Side-chain swaps in an antibody Fv against a LytR/AlgR family response regulator

The target, from a bacterial LytR/AlgR family transcription factor: MIEALDDYIKIYIKPNPVLTLMTLKNILEKLPSRDFLRVHRSFIVPIHKVEKFSKTKIWIANKEIPIGSSYGTVYDQ

The starting antibody Fv: VH: QVQLVQSGAEVKKPGSSVKVSCKVSGGTFSNNHINWVRQAPGQGLEWMGRILPILDITNYAQKFQGRVTITADESTSTAYMELSSLRSEDTAVYYCARGDLEDDEEIWGQGTMVTVSS VL: DIQMTQSPSSLSASVGDRVTITCQASQDVSNYVNWYQHKPGKAPNLLISDADDLETGVPSRFSGSGSGTHFTFTISSLQPEDIATYYCQHNLFSPPYTFGQGTKLEIK

Here is the predicted structure of the unmutated complex.
Amino acid sequence: MIEALDDYIKIYIKPNPVLTLMTLKNILEKLPSRDFLRVHRSFIVPIHKVEKFSKTKIWIANKEIPIGSSYGTVYDQ
Amino acid sequence: QVQLVQSGAEVKKPGSSVKVSCKVSGGTFSNNHINWVRQAPGQGLEWMGRILPILDITNYAQKFQGRVTITADESTSTAYMELSSLRSEDTAVYYCARGDLEDDEEIWGQGTMVTVSS
Amino acid sequence: DIQMTQSPSSLSASVGDRVTITCQASQDVSNYVNWYQHKPGKAPNLLISDADDLETGVPSRFSGSGSGTHFTFTISSLQPEDIATYYCQHNLFSPPYTFGQGTKLEIK
Repeated sequence: MIEALDDYIKIYIKPNPVLTLMTLKNILEKLPSRDFLRVHRSFIVPIHKVEKFSKTKIWIANKEIPIGSSYGTVYDQ
Repeated sequence: QVQLVQSGAEVKKPGSSVKVSCKVSGGTFSNNHINWVRQAPGQGLEWMGRILPILDITNYAQKFQGRVTITADESTSTAYMELSSLRSEDTAVYYCARGDLEDDEEIWGQGTMVTVSS
Repeated sequence: DIQMTQSPSSLSASVGDRVTITCQASQDVSNYVNWYQHKPGKAPNLLISDADDLETGVPSRFSGSGSGTHFTFTISSLQPEDIATYYCQHNLFSPPYTFGQGTKLEIK
């Protein structure tokens, strides 16, 4: 999972999260497009880690991630 | 499914260099976060450095700054750790460990024994 | 650099005992602490991330707690296969990712 925090992104990866000065748009261009999905202005999720979803939310690793209003089509995927 | 296979044990003389390889089979290598950790006999675990290829980030522990070089070859899915100016105190088992953007697991290599003796 | 100080350095306990190991950080690390198990001749094994998150496949007898500078690792009922050295490590956003000095656990 990758989260936008102001001008930084937080990359959730072992052993430690990584914080770097970058945008979600920029990191998404480096990622395998079939494996990652942007679901909110502030969130990119790995598709295979999605546990369940609704029209407005995704659950991953027991966390609840909102689906942004501009990202409604991710529900169909 | 993901496995990390390290190069074989080495015996080195003081003042020489060693380069340990860590081949990652499976997954997308550029997404990997490779960390190097060593353990000298009778000592604890010691973090040496890391590489995260997707961000072009490499960092070293201050103790090893100037002697360690960590690199990655994406075409062979292999990370390398090179330690120069070897001393007897560098006798240790050297491990690589991998985290990944898509996977919550941390996977370790089998370790590489490096013996530095005169 | 952030230092991690473990206590005790070694511990001997009986099968079925509750075991507690502590780790003190030299600075506030929030909840960014890992706990590792290391058996001789094997690679280290990550048991707990983010102070209290059990890794997949780790038995429920293992647990962690704490935030800030003080952290606790617990084995609720010690088993023979739990003989190992245990390490805390901080994983705050910027390296170095320092390990504690370790706690050697033995069975009586």

The modelled site centred on a target loop running from Ile13 through Lys14, Pro15 and Asn16 to Pro17, which both antibody chains contacted. The heavy chain also met a largely hydrophobic surface including target Val18, Ile27, Leu31 and Phe36, while target Lys10, Lys14, Lys30 and Lys49 supplied positive charge.

Antibody residues carry H: for the heavy chain or L: for the light and are numbered sequentially along each chain; unprefixed residues belong to the target. Each trial was built on, and compared with, the baseline, meaning the best design up to that point. All structures and changes in binding described here were computed, not measured.

Trial 1. Swapping H:Ile54 to Asp left the design far behind in the prediction. In CDR-H2, the isoleucine had rested against Ile27, Lys30 and Leu31. The variant could not be placed reliably, so its contacts are unknown. Burying a carboxylate against hydrophobic side chains probably cost more than the nearby lysine could repay.

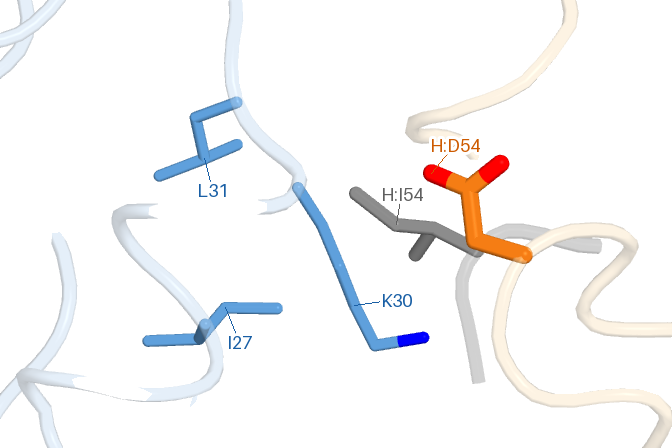
H:Ile54 to Asp, overlaid on the earlier pose near Ile27, Lys30 and Leu31, with the old side chain gray, the new one orange and target residues blue. Here and below, any dashes link polar atoms that lie close in one sampled model; a bond that most other predictions lack is treated as absent in the text.

Trial 2. L:Phe93 to Met came out about level with the baseline. The CDR-L3 phenylalanine had lain against Lys10, Pro17 and Leu19, and methionine kept Pro17 and Leu19. An aromatic ring appeared unnecessary here, but the swap offered no clear gain and was not kept.

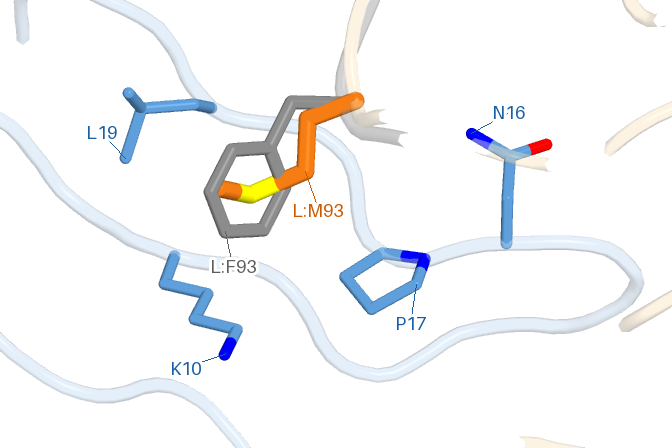
L:Phe93 to Met beside Lys10, Asn16, Pro17 and Leu19.

Trial 3. With H:Gly99 to Asp, the prediction fell far behind. This CDR-H3 glycine had only grazed Ile13 and Lys14, and the variant had no dependable binding mode. Glycine takes little room and allows unusual backbone angles, so a position can matter despite making little contact.

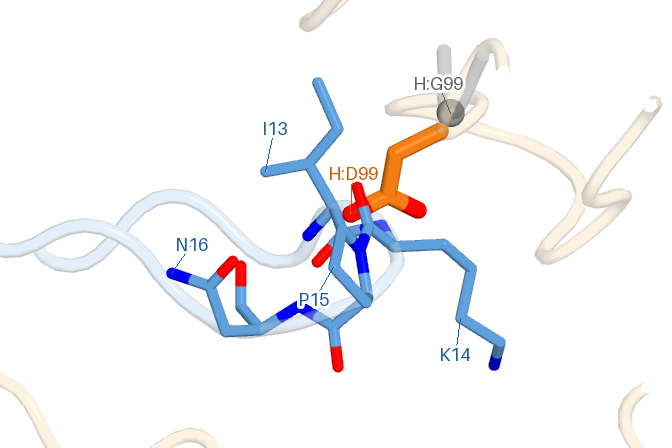
H:Gly99 to Asp, overlaid on the earlier pose near the Ile13 to Asn16 stretch.

Trial 4. L:Ser49 to Gln made little difference to the prediction. The framework serine had just reached Lys14, whereas the longer glutamine lay against it and hydrogen-bonded to both Lys14 and the Pro15 backbone. Meanwhile L:Tyr32 lost contact with Pro17. New hydrogen bonds need not bring a net gain, since polar groups give up water to form them. Serine stayed.

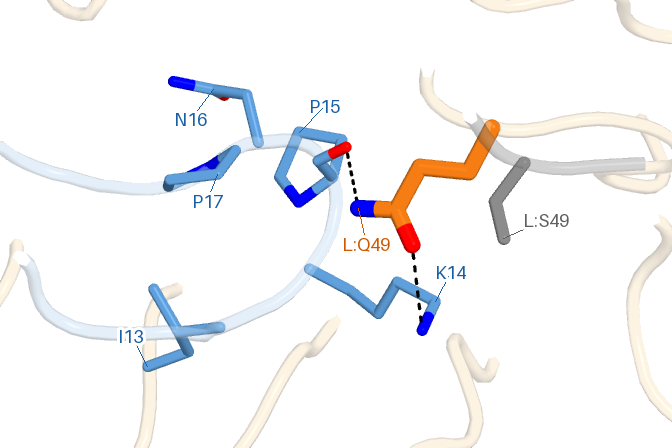
L:Ser49 to Gln beside the Ile13 to Pro17 stretch.

Trial 5. H:Gly99 to Val came out far behind in the prediction. Glycine's light touch on Ile13 and Lys14 again gave way to an unresolved complex. Because valine is neutral, aspartate's charge could not be the whole story at this position. Limited space or a need for glycine's flexibility would fit both results.

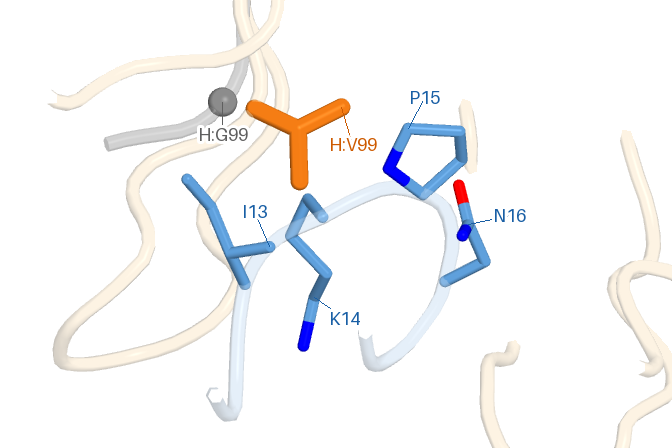
H:Gly99 to Val, overlaid on the earlier pose near the Ile13 to Asn16 stretch.

Trial 6. Changing H:Asp104 to Glu left the prediction essentially unchanged. The CDR-H3 aspartate had formed a salt bridge with Lys49, while glutamate only brushed Lys14, Lys49 and Ala61. That particular bridge seemed dispensable, at least with the negative charge retained. The baseline kept aspartate.

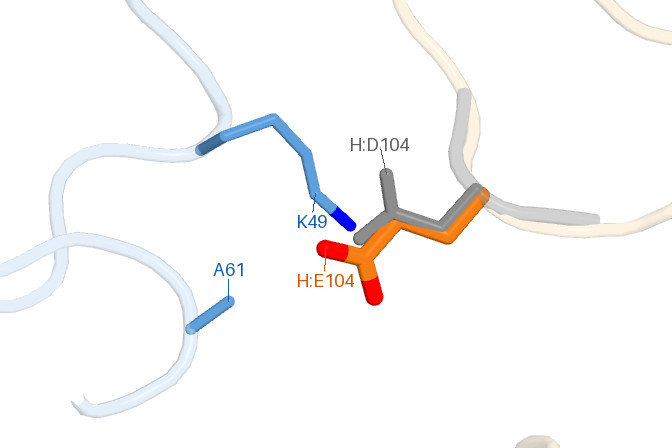
H:Asp104 to Glu beside Lys49 and Ala61.

Trial 7. Together, H:Gly99 to Glu and L:Tyr97 to Gln put the design far behind. The glycine had sat by Ile13 and Lys14, and the CDR-L3 tyrosine had touched and hydrogen-bonded to Asn16. No trustworthy model of the new contacts emerged. The earlier glycine swaps made H:Glu99 a likely contributor, but the effects could not be separated.

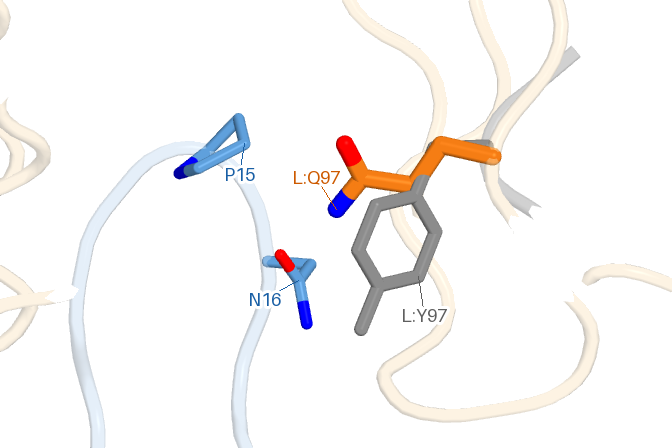
L:Tyr97 to Gln, overlaid on the earlier pose near Pro15 and Asn16.

Trial 8. The design carrying H:Glu106 to Phe landed far behind in the prediction. The CDR-H3 glutamate had lain against Lys14, and the variant's placement was uncertain. Phenylalanine removed a negative charge beside the lysine and added a bulky ring, either of which might have disturbed the fit.

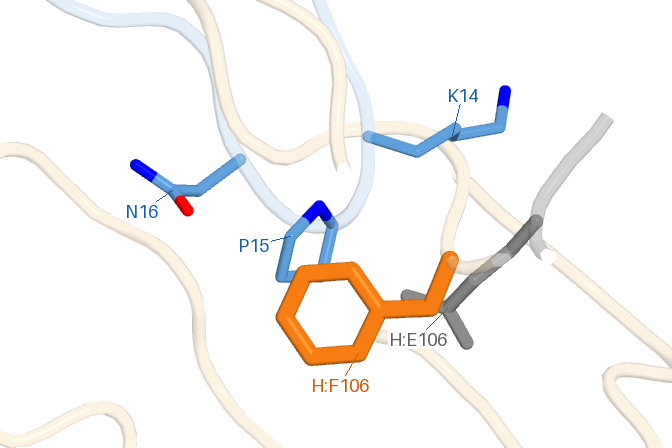
H:Glu106 to Phe, overlaid on the earlier pose near Lys14, Pro15 and Asn16.

Trial 9. H:Asn31 to Trp, combined with L:Glu55 to Gln, came out far behind. The CDR-H1 asparagine had skimmed Ile13, Leu31, Pro32 and Phe36, and the CDR-L2 glutamate had made a salt bridge with Lys14. The variant could not be positioned with confidence. Crowding by tryptophan, loss of the charge pair, or both could have been responsible.

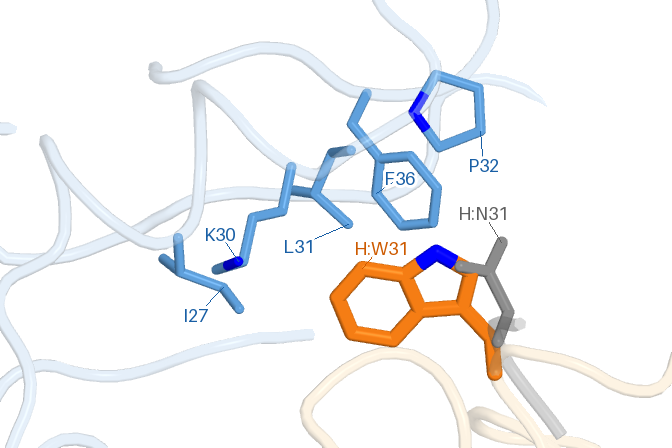
H:Asn31 to Trp with Ile27, Lys30, Leu31, Pro32 and Phe36.

Trial 10. L:Phe93 to His finished roughly even with the baseline. Phenylalanine's contacts with Lys10, Pro17 and Leu19 dwindled to faint ones between histidine and Asn16 and Leu19. Along with the methionine result, this suggested that the position contributed little to predicted binding. Phenylalanine remained.

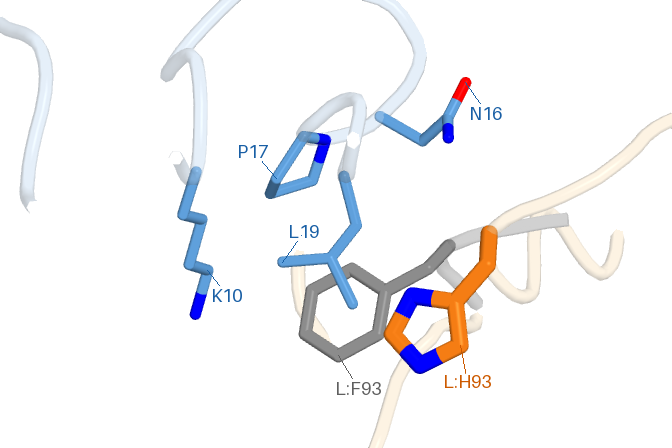
L:Phe93 to His beside Lys10, Asn16, Pro17 and Leu19.

Trial 11. Pairing H:Thr28 to Asn with H:Leu52 to Arg sent the prediction far behind. The CDR-H1 threonine had touched Pro32 and the CDR-H2 leucine had touched Val18, but the variant yielded no reliable arrangement. A long, charged arginine would plausibly suit that hydrophobic surface poorly, although neither swap was tested alone.

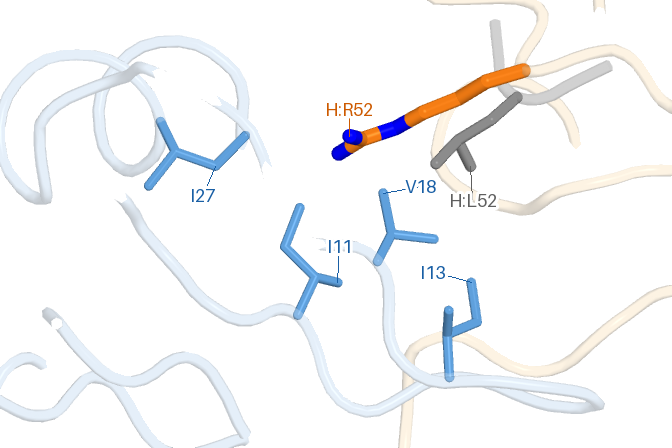
H:Leu52 to Arg, overlaid on the earlier pose near Ile11, Ile13, Val18 and Ile27.

Trial 12. H:Asn35 to Leu came out ahead in the prediction and became the baseline. Both residues, at the end of CDR-H1, lay against Pro15, but leucine presumably matched the nonpolar proline ring better than an amide did. The wider interface also shifted. H:Trp47 gained a hydrogen bond to Asn16, and H:Arg50 met Val18. H:Leu55 exchanged Ile11 for Lys30, while H:Ile54 let go of Ile27 and Lys30. The gain may therefore reflect this resettling as well.

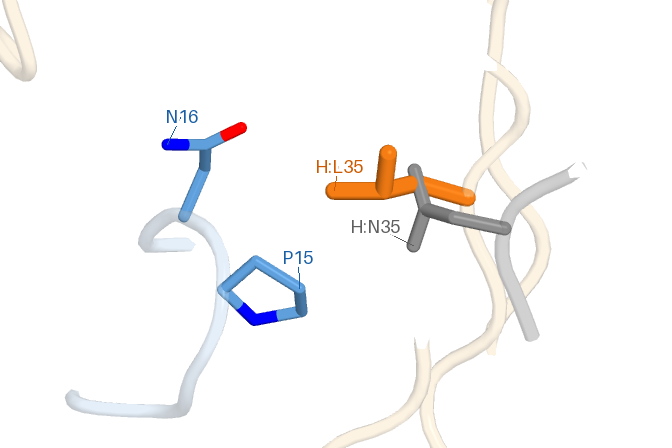
H:Asn35 to Leu beside Pro15 and Asn16.

Trial 13. H:Asn31 to Asp fell behind the new baseline. Asparagine had lightly touched Ile13 and Pro32, whereas aspartate held no consistent contact. H:Asp56 lost a salt bridge with Lys30, although hydrogen bonds appeared from H:His33 to the Asn16 backbone and from L:Tyr32 to Lys10. A charge beside nonpolar residues may have unsettled this region, but the contacts did not establish a cause.

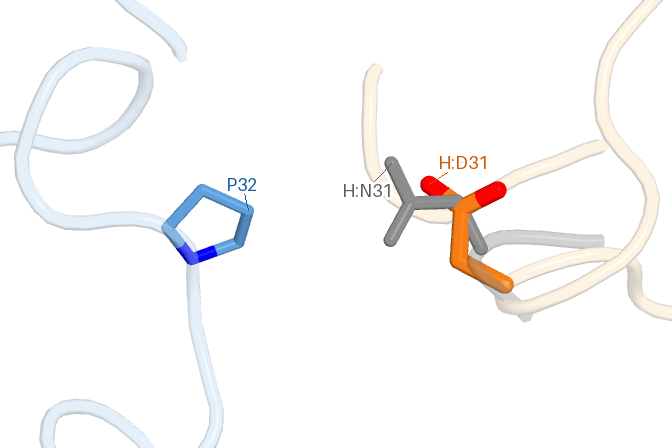
H:Asn31 to Asp beside Pro32.

Trial 14. L:Asn91 to Phe and L:Tyr97 to Ser together moved the prediction ahead, and both entered the baseline. In the previous baseline, L:Asn91 had hydrogen-bonded to Asn16 and touched Pro17; phenylalanine kept only the proline contact. L:Tyr97 had lain against Asn16 and hydrogen-bonded to the Pro17 backbone, while serine scarcely reached Asn16. Elsewhere, H:Ile57 met Met22 and H:Ala97 met Pro15. Aromatic rings pair well with proline, and the smaller serine may have made room within CDR-L3, but neither swap could be credited separately.

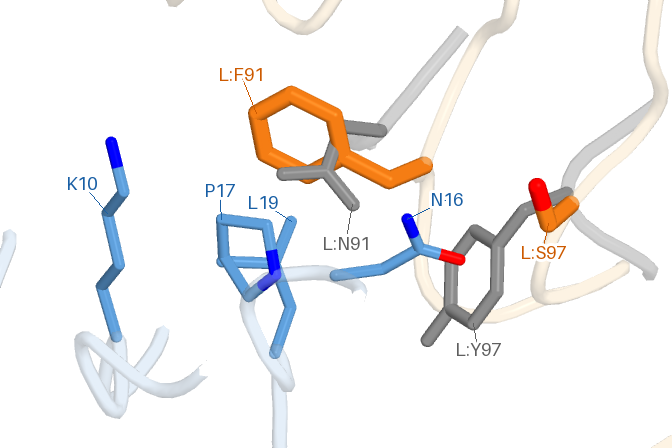
L:Asn91 to Phe and L:Tyr97 to Ser near Lys10, Asn16, Pro17 and Leu19, with the old binder overlaid on the new pose.

Trial 15. Swapping L:Glu55 to Asp brought the design out ahead in the prediction, and it was carried forward. Both acids formed a salt bridge with Lys14, so the contacts alone did not explain the gain. The shorter aspartate may have held the charge in a better position or given up less flexibility on binding.

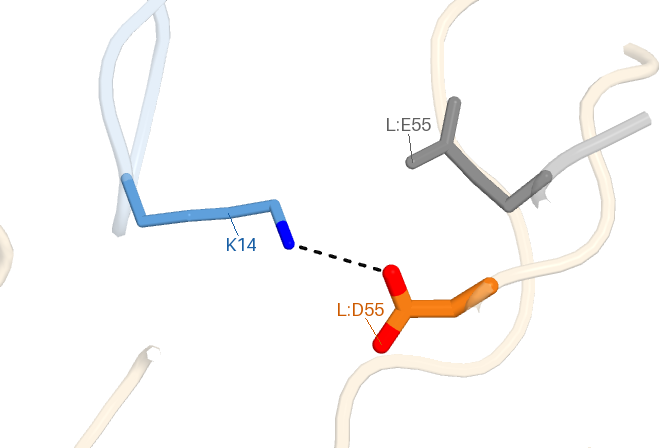
L:Glu55 to Asp beside Lys14.

Trial 16. H:Asp100 to Asn ran about level with the baseline and was not adopted. Both CDR-H3 side chains made only glancing contact with Ile13 and Lys14. The negative charge here apparently mattered little, despite the lysine nearby.

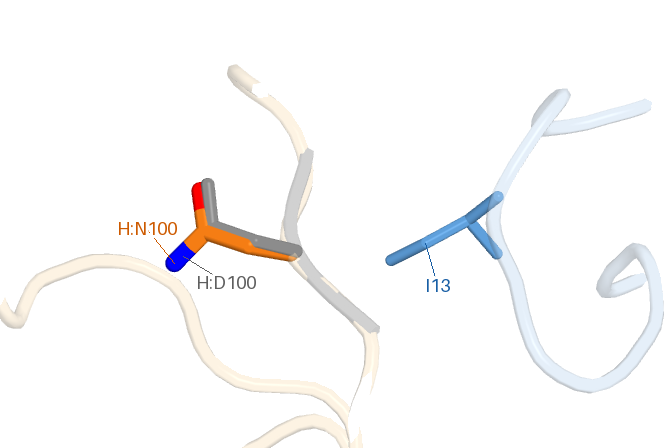
H:Asp100 to Asn beside Ile13.

Trial 17. H:Asp104 to Tyr came out far behind in the prediction. Aspartate had made a backbone hydrogen bond to Lys14 and a salt bridge with Lys49. Tyrosine made neither, merely brushing Lys14, and H:Glu102 lost a hydrogen bond to His48. Glutamate had given up the salt bridge harmlessly on an earlier baseline, so the likelier problems were tyrosine's bulk, its lack of charge or the disturbed hydrogen bonds.

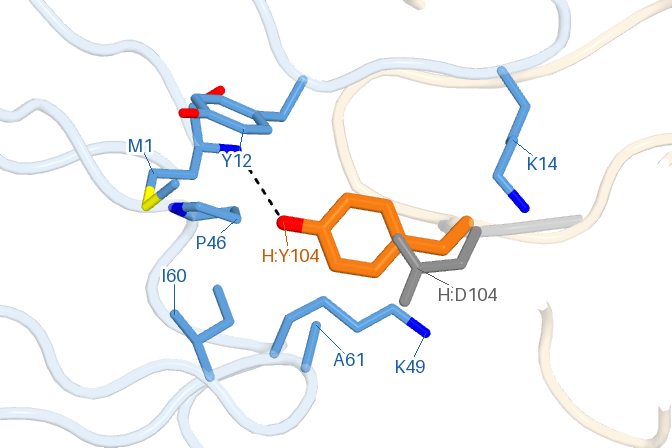
H:Asp104 to Tyr among target residues including Tyr12, Lys14, Pro46, Lys49 and Ala61.

The best design was the baseline set in trial 15, carrying H:Asn35 to Leu, L:Asn91 to Phe, L:Tyr97 to Ser and L:Glu55 to Asp. It came out far ahead of the start in the prediction, with moderate confidence in its modelled interface.

Its sequence: VH: QVQLVQSGAEVKKPGSSVKVSCKVSGGTFSNNHILWVRQAPGQGLEWMGRILPILDITNYAQKFQGRVTITADESTSTAYMELSSLRSEDTAVYYCARGDLEDDEEIWGQGTMVTVSS VL: DIQMTQSPSSLSASVGDRVTITCQASQDVSNYVNWYQHKPGKAPNLLISDADDLDTGVPSRFSGSGSGTHFTFTISSLQPEDIATYYCQHFLFSPPSTFGQGTKLEIK

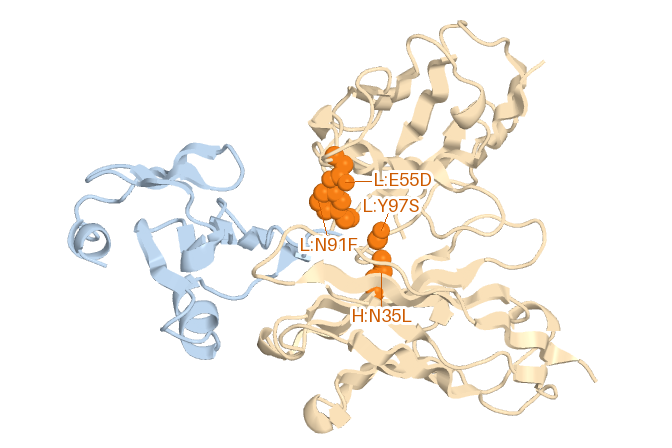
The whole final complex, with the target pale blue, the binder pale orange and the side chains that differ from the start as orange spheres.

For this target, the predictions favor a binder that surrounds the Ile13 to Pro17 loop and gives its prolines nonpolar partners. H:Leu35 served Pro15, and L:Phe91, introduced together with the small L:Ser97, served Pro17. Polar groups met Asn16 through hydrogen bonds from H:Trp47, L:Tyr36 and L:Gln89. Beside the loop, H:Leu52, H:Ile54, H:Leu55, H:Ile57 and H:Leu101 covered the hydrophobic surface formed by Ile13, Val18, Met22, Ile27, Leu31 and Phe36, although of these binder positions only H:Ile54 was tested alone.

The predictions also favor acids facing the lysines, with L:Asp55 and H:Glu106 at Lys14 and an acid at H:104 near Lys49. L:Asp50 and H:Asp56 paired with Lys10 and Lys30 in the final model but were never varied. L:49, L:93 and H:100 tolerated the swaps tried. The predictions argue against replacing H:Gly99, putting aspartate at H:54 or H:31, and exchanging the acids at H:104 or H:106 for aromatic rings.